The target is a site-specific integrase from Brevibacillus, or possibly one domain of it. The binder is an antibody Fv with heavy-chain and light-chain variable domains.

Target sequence: MNPIAEFEQYLVENGTAPKTIESYVGDVKGFCVYLEGMGVEQPTDLKRFYVSSYKSHLTENKYAVATINKKINSLQAFNCS

Starting binder: VH: QVQLVQSGAEVKKPGSSVKVSCKASGGKLFFQRISWVRQAPGQGLEWMGWILKLEDTINYAQKFQGRVIITADESSNTAYMELNSLKSEDTAVYYCAKRAPSSGYPKPDPYGQDFAIWGQGTMVTVSS VL: DIVLTQTPLSLPVSLGDQASISCRSSQSLLHSNGNTYLHWYLQKPGQSPKLLIYKVSNRFSGVPDRFSGSGSGTDFTLKISRVEAEDLGVYFCSQSSESFPLTFGAGTKLELK

The predicted pose of the binder on its target:
């Protein structure tokens, strides 16, 4: 099972609401897609500089601060799972 | 770093099919965009298509649409390229390739398909 | 399809010479995002291609600084300031712009006189 599917299963087993699961999984997938675009081979290693690079990317593409914070919180949930 | 190791050389008859494998090591294939590129003897390189399981996306060069099937198996960490209805002009070395880990890219760039990592190549010979 | 035309197709040199290889695109490779996706590879006999230069002028990790790339729009050049024996082989340009398929030049064989 891939790490994103494992995270989704973790959220299901912890009783997370379906809409919240979809949101968290989507945010983690978006981060992994971003890192793939940079050629990163192990995107699930949540290294500080990967997250920092992603935050800068979201800012440059004019995402709202609240949206950026929400996406970072999803990555935190992924890291703790 | 991800490394790509391909299946061995094959000799095929016209009208048959070939399936070339590309096993990834040092990272999960699920996260890797894998391209297939071929090179006929003494000729240049020809991109055939790519797969990225992360996004569940597959794109084929129009020339190969309908004859090529690109797949990936997460459990074996292996990508496959199958070419059907083989002709003598399909005789070539077939490569799988991917872009390098980003050491000089400041931003993600889906168009930056600068292939730094290549499989060793698989010779497919189509002859009667 | 975007056609990449390389000249010359064969480039005889002596070791220590400067070498210059041209790649001309059938249409501009300048992407709407401001980047130009033109790359250079070296292929030695019996080996897979090796990336030298990405996005016109950026040397890939471990590539000696005697290799340099330049150009814009449709006209691109790879230069080798002092050819060494390990530089002999076939050089390819490639593009990975907005439209499929990705394409390659026909190659330039760098060989001893």
């Amino acid at each position: 099972m891939n790490p994103i599917a494992e995270f989704e299963q973790y959220l299901v087993e912890n009783g997370t609401a379906p809409k919240t699961i979809e949101s968290y999984v989507g945010d983690v997938k978006g981060f992994c897609v971003y890192l793939e675009g940079m050629g990163v081979e192990q995107p699930t290693d949540l290294k500080r500089f990967y997250v920092s690079s992603y935050k800068s990317h979201l800012t440059e593409n004019k995402y709202a601060v609240a949206t950026i914070n929400k996406k970072i919180n999803s990555l935190q949930a992924f890291n703790c799972s | 770093q991800v490394q790509l190791v391909q299946s061995g050389a094959e000799v095929k008859k016209p009208g048959s099919s070939v399936k070339v494998s590309c096993k990834a090591s040092g990272g999960k294939l699920f996260f890797q965009r894998i391209s297939w590129v071929r090179q006929a003897p003494g000729q240049g390189l020809e991109w055939m298509g790519w797969i990225l399981k992360l996004e569940d996306t597959i794109n084929y060069a129009q020339k190969f649409q309908g004859r090529v099937i690109i797949t990936a198996d997460e459990s074996s960490n292996t990508a496959y390229m199958e070419l059907n209805s083989l002709k003598s002009e399909d005789t070539a070395v077939y490569y799988c390739a991917k872009r390098a880990p980003s050491s000089g890219y400041p931003k993600p760039d889906p168009y930056g398909q600068d292939f730094a990592i290549w499989g060793q190549g698989t010779m497919v010979t189509v002859s009667s | 399809d975007i056609v990449l035309t390389q000249t010359p197709l064969s480039l005889p040199v002596s070791l220590g010479d400067q070498a210059s290889i041209s790649c001309r695109s059938s249409q501009s490779l300048l992407h709407s995002n401001g980047n130009t996706y033109l790359h250079w590879y070296l292929q030695k006999p019996g080996q897979s291609p090796k990336l030298l230069i990405y996005k016109v002028s950026n040397r890939f990790s471990g590539v000696p600084d005697r290799f340099s790339g330049s150009g814009s729009g449709t006209d691109f050049t790879l230069k080798i300031s002092r050819v060494e024996a390990e530089d002999l082989g076939v050089y390819f340009c490639s593009q990975s712009s907005e439209s499929f398929p990705l394409t390659f030049g026909a190659g330039t064989k760098l060989e001893l006189k």

The site centres on the target helix carrying C32 to M38 and the loop from G39 to T44, with N2 and P3 alongside. Numbering runs sequentially along each chain, without an antibody numbering scheme. All structures and shifts in binding here come from computation, and none has been checked by experiment.

Each mutant is built on and compared with the template, the best design so far.

## Mutant 1

Is heavy-chain F31V/R99N worth synthesizing for tighter binding?

Prediction: No, it probably binds far worse. In the template, heavy-chain F31 in CDR-H1 nestles among target P3, C32, P43 and T44, while heavy-chain R99 in CDR-H3 hydrogen-bonds to the target G37 backbone. Both replacements are shorter and may fall short of these partners, but the mutant cannot be placed reliably.

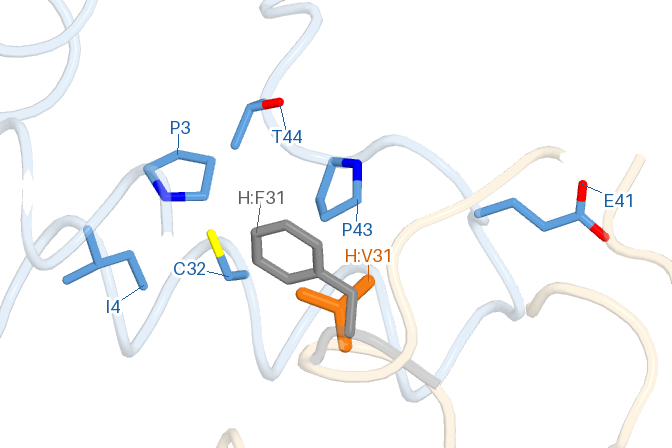
Heavy-chain F31V is overlaid on the template pose, with the old side chain gray, the new one orange, and target residues including P3, C32 and P43 blue. In every panel, a dashed line is a polar contact in that particular model; the text follows the consensus of the predictions, so the two can differ.

## Mutant 2

Is heavy-chain G26S/F30L/L54P an improvement or a regression?

Prediction: A regression. The heavy-chain G26 backbone bonds to target Q42, heavy-chain F30 meets target N2, and heavy-chain L54 in CDR-H2 covers target C32 and V33. Proline could distort CDR-H2, though with an uncertain pose no single change can be blamed.

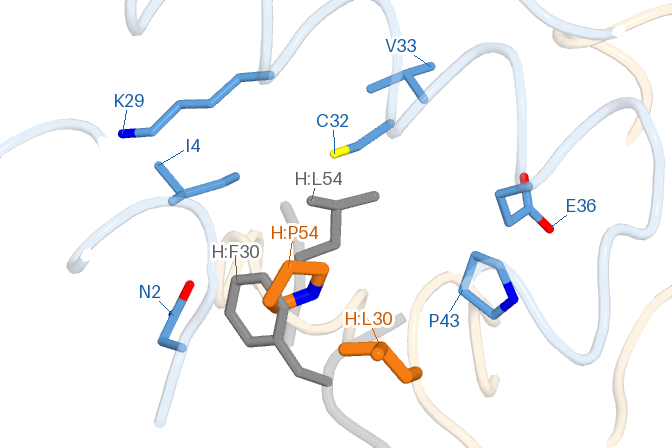
Heavy-chain L54P and F30L appear with target N2, C32 and V33.

## Mutant 3

Would heavy-chain G26P/A100S/Y105R compromise the hold on the target?

Prediction: Yes, it likely would. Heavy-chain A100 and Y105 only graze target G39 and M38, respectively. Proline at heavy-chain 26 restricts the backbone that bonds to target Q42, a possible cause, but no dependable pose emerges.

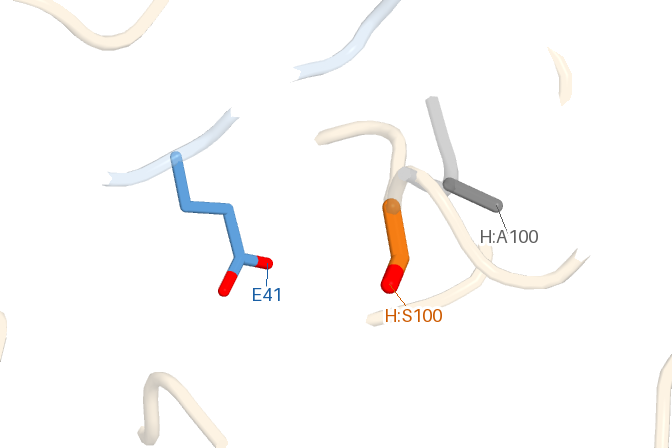
Heavy-chain A100S is shown near target E41.

## Mutant 4

In short, what is the expected effect of heavy-chain L52N?

Prediction: It should diminish binding. This CDR-H2 leucine rests against target E36. The new pose is unclear, but the smaller, polar asparagine probably covers the nonpolar stem of that glutamate less well.

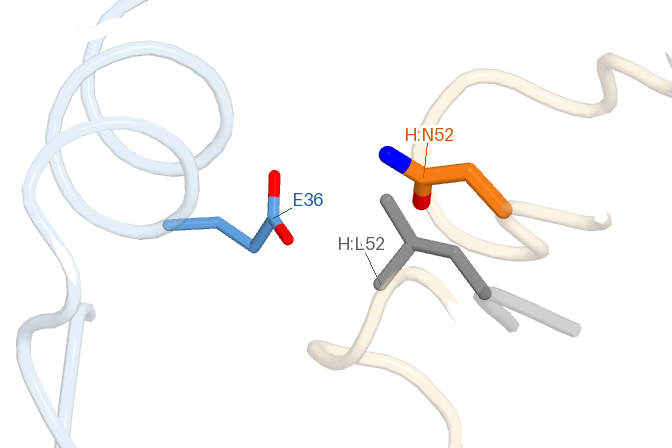
Heavy-chain L52N is shown beside target E36.

## Mutant 5

Is heavy-chain R33F/S102G likely to harm binding?

Prediction: Yes, it is likely harmful. Heavy-chain R33 forms a salt bridge with target E36, and heavy-chain S102 hydrogen-bonds to the target M38 backbone. The changes remove the charge and the hydroxyl together, so either could matter, and the binder's placement becomes doubtful.

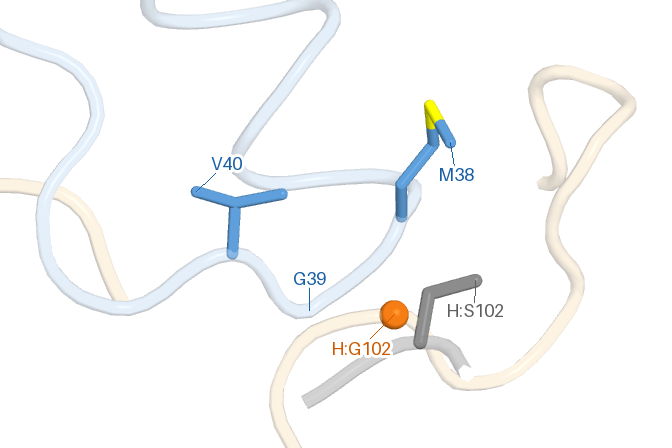
Heavy-chain S102G is overlaid on the template pose by target M38, G39 and V40.

## Mutant 6

Is heavy-chain A100P worth making for a tighter binder?

Prediction: Probably not; binding looks unchanged. Proline, like alanine, only skims target G39. Heavy-chain P110 picks up target Y34 and G37, while heavy-chain G26 loses its bond to target Q42, among other shifts that seem to cancel. The template stays.

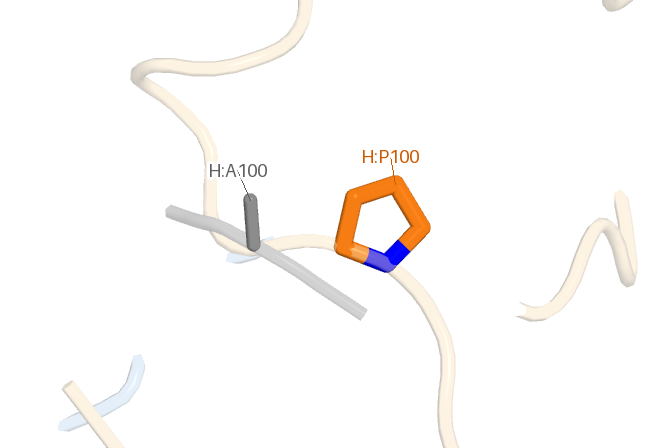
Heavy-chain A100P is shown with no target residue near enough to draw.

## Mutant 7

Is heavy-chain F30R/A100L a step forward or back?

Prediction: A large step back. A flexible, charged side chain replaces the ring against target N2, and a bulkier one replaces the alanine near target G39. Lost packing or crowding could be responsible; there is no trustworthy pose to decide between them.

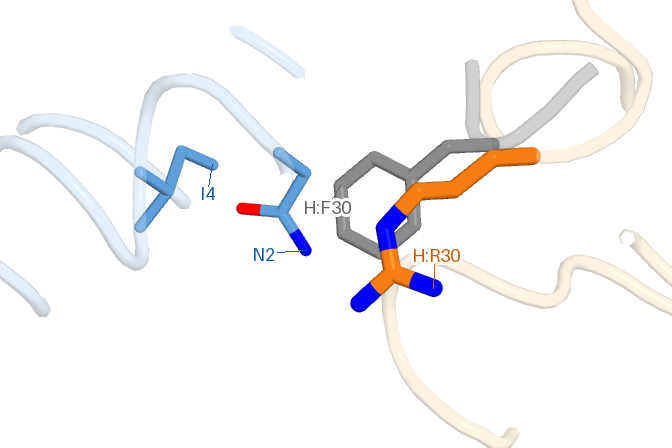
Heavy-chain F30R appears with target N2 and I4.

## Mutant 8

Would heavy-chain L54Q loosen the binder's grip?

Prediction: Yes, it probably would. Leucine lies on the nonpolar target C32 and V33. Glutamine brings a polar amide to that patch, presumably a poorer match, although its position is unresolved.

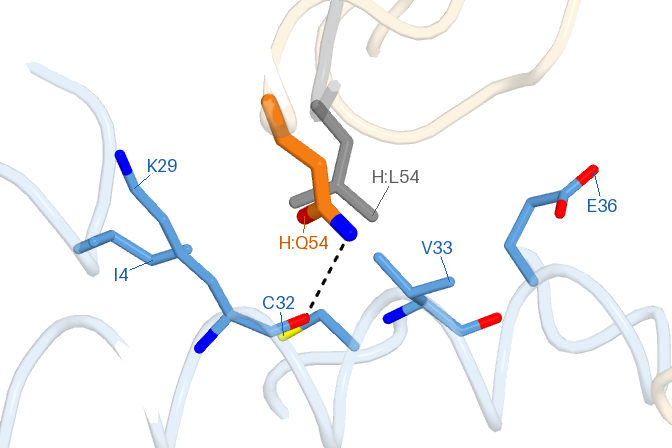
Heavy-chain L54Q is shown with target K29, C32 and V33.

## Mutant 9

Briefly, what should heavy-chain F30Y/L52F do to binding?

Prediction: It is expected to enhance binding. Heavy-chain Y30 keeps the contact with target N2, and the larger heavy-chain F52 spans target V33 as well as E36. Heavy-chain F31 also reaches target I4, and heavy-chain L54 reaches target K29. This broader packing may outweigh the lost backbone bond between heavy-chain D109 and target G37. Both changes enter the template.

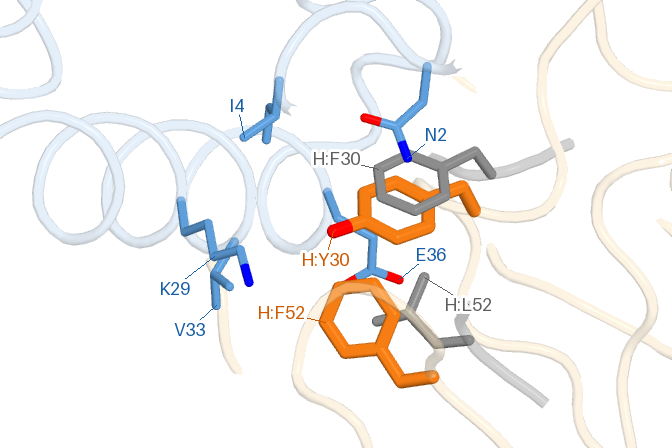
Heavy-chain F30Y and L52F appear with target N2, V33 and E36.

## Mutant 10

Is heavy-chain I117N likely to hurt binding?

Prediction: No, it is likely very beneficial. This isoleucine at the end of CDR-H3 has no lasting contact with the target, whereas asparagine hydrogen-bonds to target E41. An amide donor suits that carboxylate, which plausibly explains the gain. Nearby, heavy-chain Q32 moves its hydrogen bond from the backbone of target E41 to that of V40. The change joins the template.

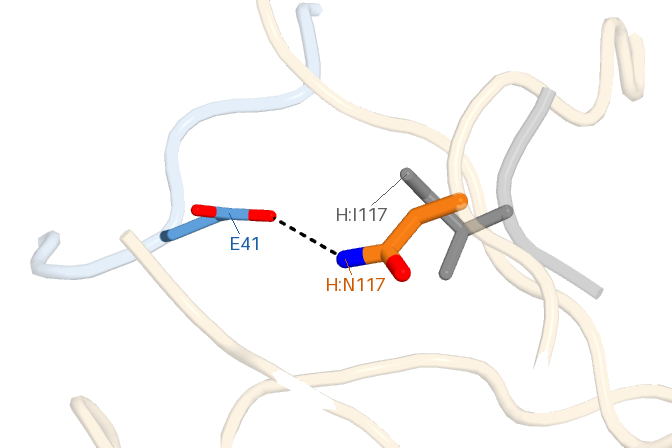
Heavy-chain I117N is shown beside target E41.

## Mutant 11

Does heavy-chain L54V/Y105K merit synthesis for tighter binding?

Prediction: Probably not; it looks about equal. The shorter heavy-chain V54 keeps target K29 but gives up C32 and V33, and heavy-chain K105 loses the tyrosine's contact with target F49. The bond from heavy-chain N117 to target E41 also disappears. Backbone bonds regained at target G39 and E41 may compensate. Neither change is kept.

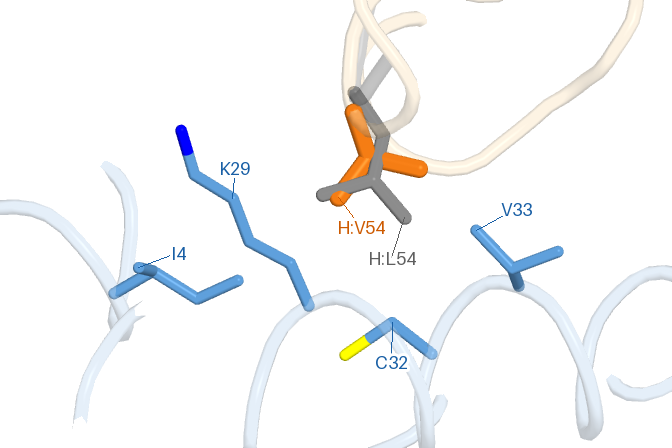
Heavy-chain L54V appears with target K29, C32 and V33.

## Mutant 12

Does heavy-chain Y30R/P110E improve on the template or fall behind?

Prediction: It falls far behind. Heavy-chain Y30 lies against target N2 and heavy-chain P110 against target Y34. Both rings give way to flexible, charged side chains that may pack poorly, and no reliable pose results. Arginine at heavy-chain 30 has again fared badly, though never alone.

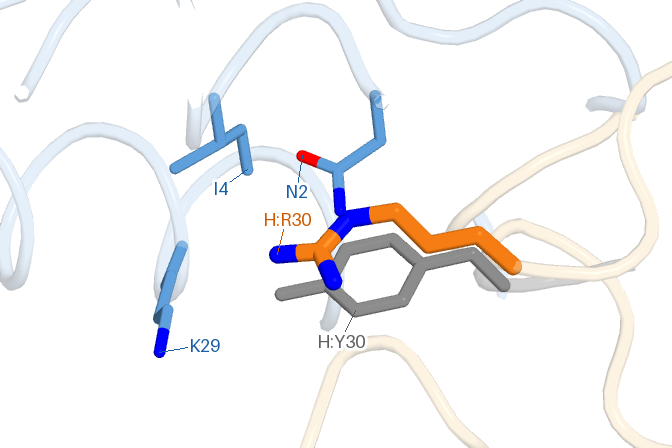
Heavy-chain Y30R is overlaid on the template pose near target N2, I4 and K29.

## Mutant 13

Would heavy-chain F31G weaken the hold on the target?

Prediction: Yes, probably severely. The phenylalanine fills a largely nonpolar pocket of target P3, I4, C32, P43 and T44. Glycine has nothing to put there, and the pose becomes uncertain. This lone change suggests that the ring is an anchor.

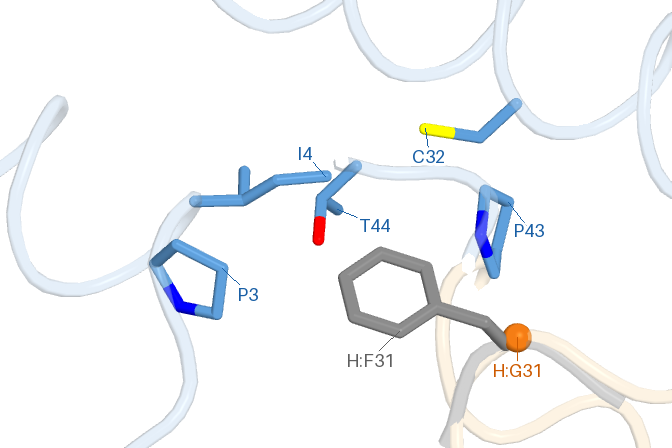
Heavy-chain F31G is shown amid target P3, I4, C32, P43 and T44.

## Mutant 14

What effect is expected from heavy-chain L54I/R99K/P108D?

Prediction: It should greatly enhance binding. Heavy-chain I54 retains target K29 and V33 but not C32. Heavy-chain K99 preserves the bond to the target G37 backbone while dropping the salt bridge that arginine makes with target E36 in the template. Heavy-chain D108, like the proline, remains marginal.

The gain may come from CDR-H3 settling on target M38, which now shares a backbone bond with heavy-chain K107 and touches heavy-chain P110. No change can be credited alone, and all three pass into the template.

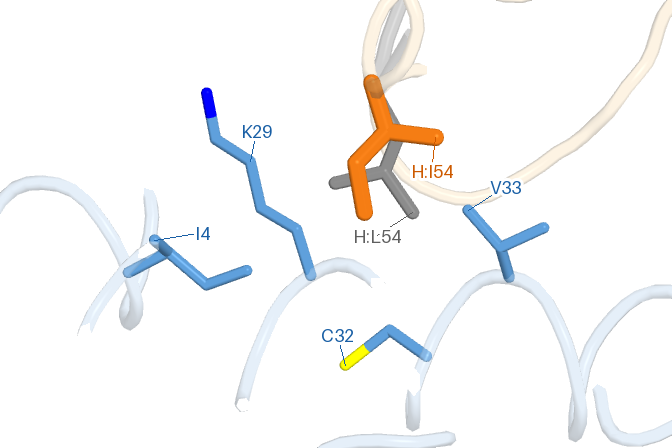
Heavy-chain L54I appears with target K29, C32 and V33.

## Mutant 15

Is heavy-chain G26D/F31L/P106S likely to damage binding?

Prediction: Yes, likely by a wide margin. The changes alter the glycine bonded to target Q42, shrink the ring in the pocket, and put a polar serine where heavy-chain P106 covers target M38, V40, F49 and Y50. Any could contribute, and the resulting complex is too uncertain to say which.

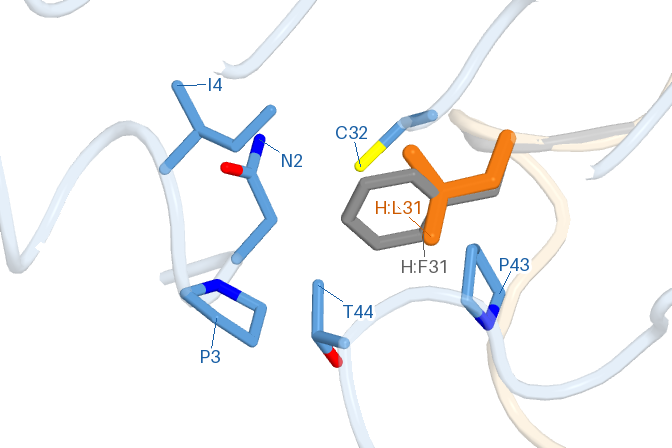
Heavy-chain F31L is overlaid on the template pose among target P3, I4, C32 and P43.

## Mutant 16

Is heavy-chain G27S/Y30W worth synthesizing to gain affinity?

Prediction: No, it probably binds much worse. Heavy-chain S27 adds a bond to the target E41 backbone, and heavy-chain W30 spreads beyond target N2 onto P3, I4, C32 and P43. However, heavy-chain F31 shifts off target P3 toward L35, E36 and V40, and heavy-chain K28 loses target N2 and P3. Tryptophan seems to compete for the pocket, so the added contacts may cost CDR-H1 its fit.

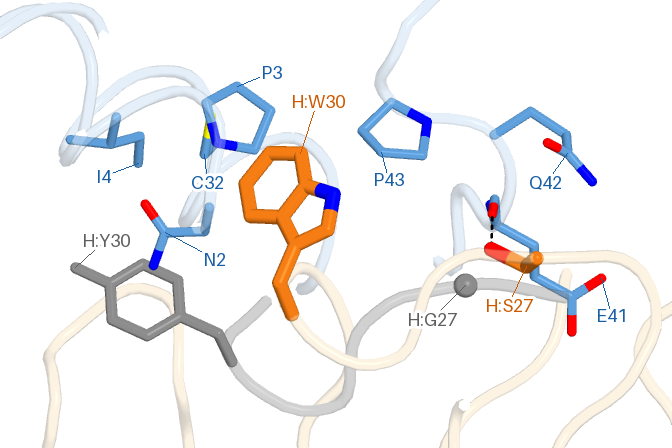
Heavy-chain Y30W and G27S appear with target P3, I4, C32, E41 and P43.

## Mutant 17

Is heavy-chain F52L/K99R/P101E an advance or a setback?

Prediction: A major setback. Two changes restore starting residues, undoing the ring on target V33 and E36 and the lysine at target G37. The third replaces a proline against target G39 and E41 with glutamate, which E41 could repel. Without a credible pose, their shares remain unknown.

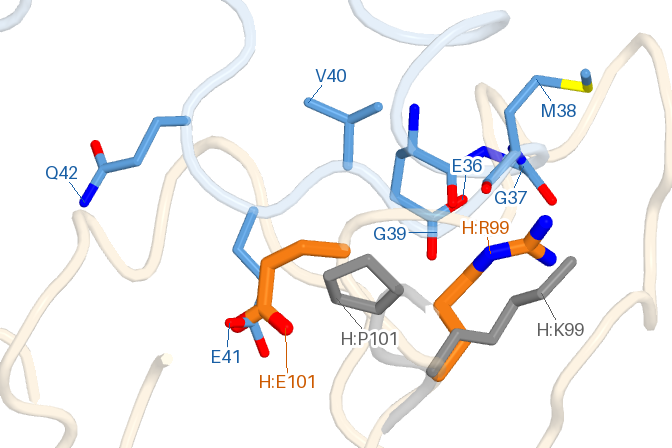
Heavy-chain K99R and P101E are overlaid on the template pose along target E36 to Q42.

## Mutant 18

Would heavy-chain D108Y compromise the binder's hold?

Prediction: Yes, likely to a large degree. Aspartate only brushes target M38, while tyrosine contacts target Y34, G37 and H57. Yet heavy-chain K107 loses its backbone bond to target M38, heavy-chain P106 leaves target Y50, and heavy-chain K28 leaves target N2. The bulky ring appears to push CDR-H3 out of a better arrangement.

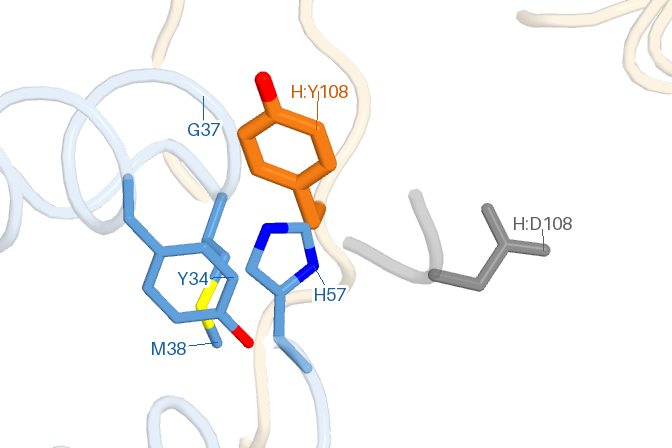
Heavy-chain D108Y is shown near target Y34, G37, M38 and H57, with the old binder overlaid on the new pose.

## The resulting design

Mutant 14 is the best overall, carrying heavy-chain F30Y/L52F/L54I/R99K/P108D/I117N. It is predicted to bind far better than the start, through a confidently modelled interface with no steady light-chain contacts.

Final binder: VH: QVQLVQSGAEVKKPGSSVKVSCKASGGKLYFQRISWVRQAPGQGLEWMGWIFKIEDTINYAQKFQGRVIITADESSNTAYMELNSLKSEDTAVYYCAKKAPSSGYPKDDPYGQDFANWGQGTMVTVSS VL: DIVLTQTPLSLPVSLGDQASISCRSSQSLLHSNGNTYLHWYLQKPGQSPKLLIYKVSNRFSGVPDRFSGSGSGTDFTLKISRVEAEDLGVYFCSQSSESFPLTFGAGTKLELK

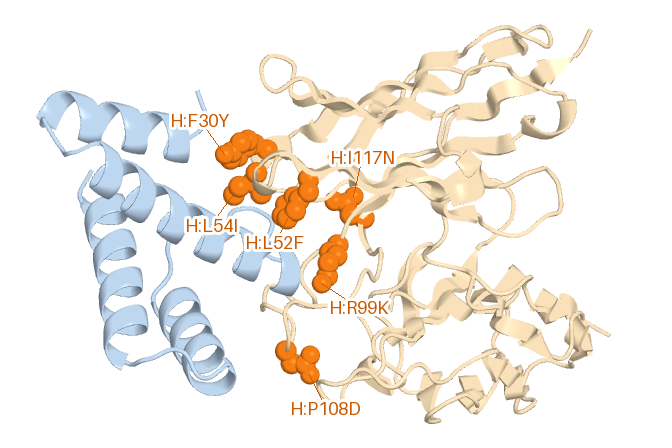
The final complex has the target pale blue, the binder pale orange, and side chains that differ from the start as orange spheres.

## What this target wants

The predictions favor nonpolar packing bordered by well-placed polar bonds. Heavy-chain 31 wants phenylalanine in the pocket of target P3, I4, C32, P43 and T44, with tyrosine at heavy-chain 30 beside target N2. Against target V33, the favored heavy-chain residues are an aromatic at 52 and an aliphatic such as isoleucine at 54.

Target E41 favors a hydrogen-bond donor at heavy-chain 117, the clearest gain from a single change. The best design also keeps salt bridges from heavy-chain R33 to target E36 and heavy-chain K98 to target E41. Its heavy-chain K99 and K107 bond to the backbone of target G37 and M38, while heavy-chain P101, P106 and P110 supply compact packing.

On the heavy chain, the predictions argue against emptying the pocket at 31, polar amides at 52 or 54, and tyrosine at 108. Evidence from combined changes also discourages replacing G26, arginine or tryptophan at 30, and acids at 101 or 110. Extra contacts appear to help only when the existing anchors stay seated.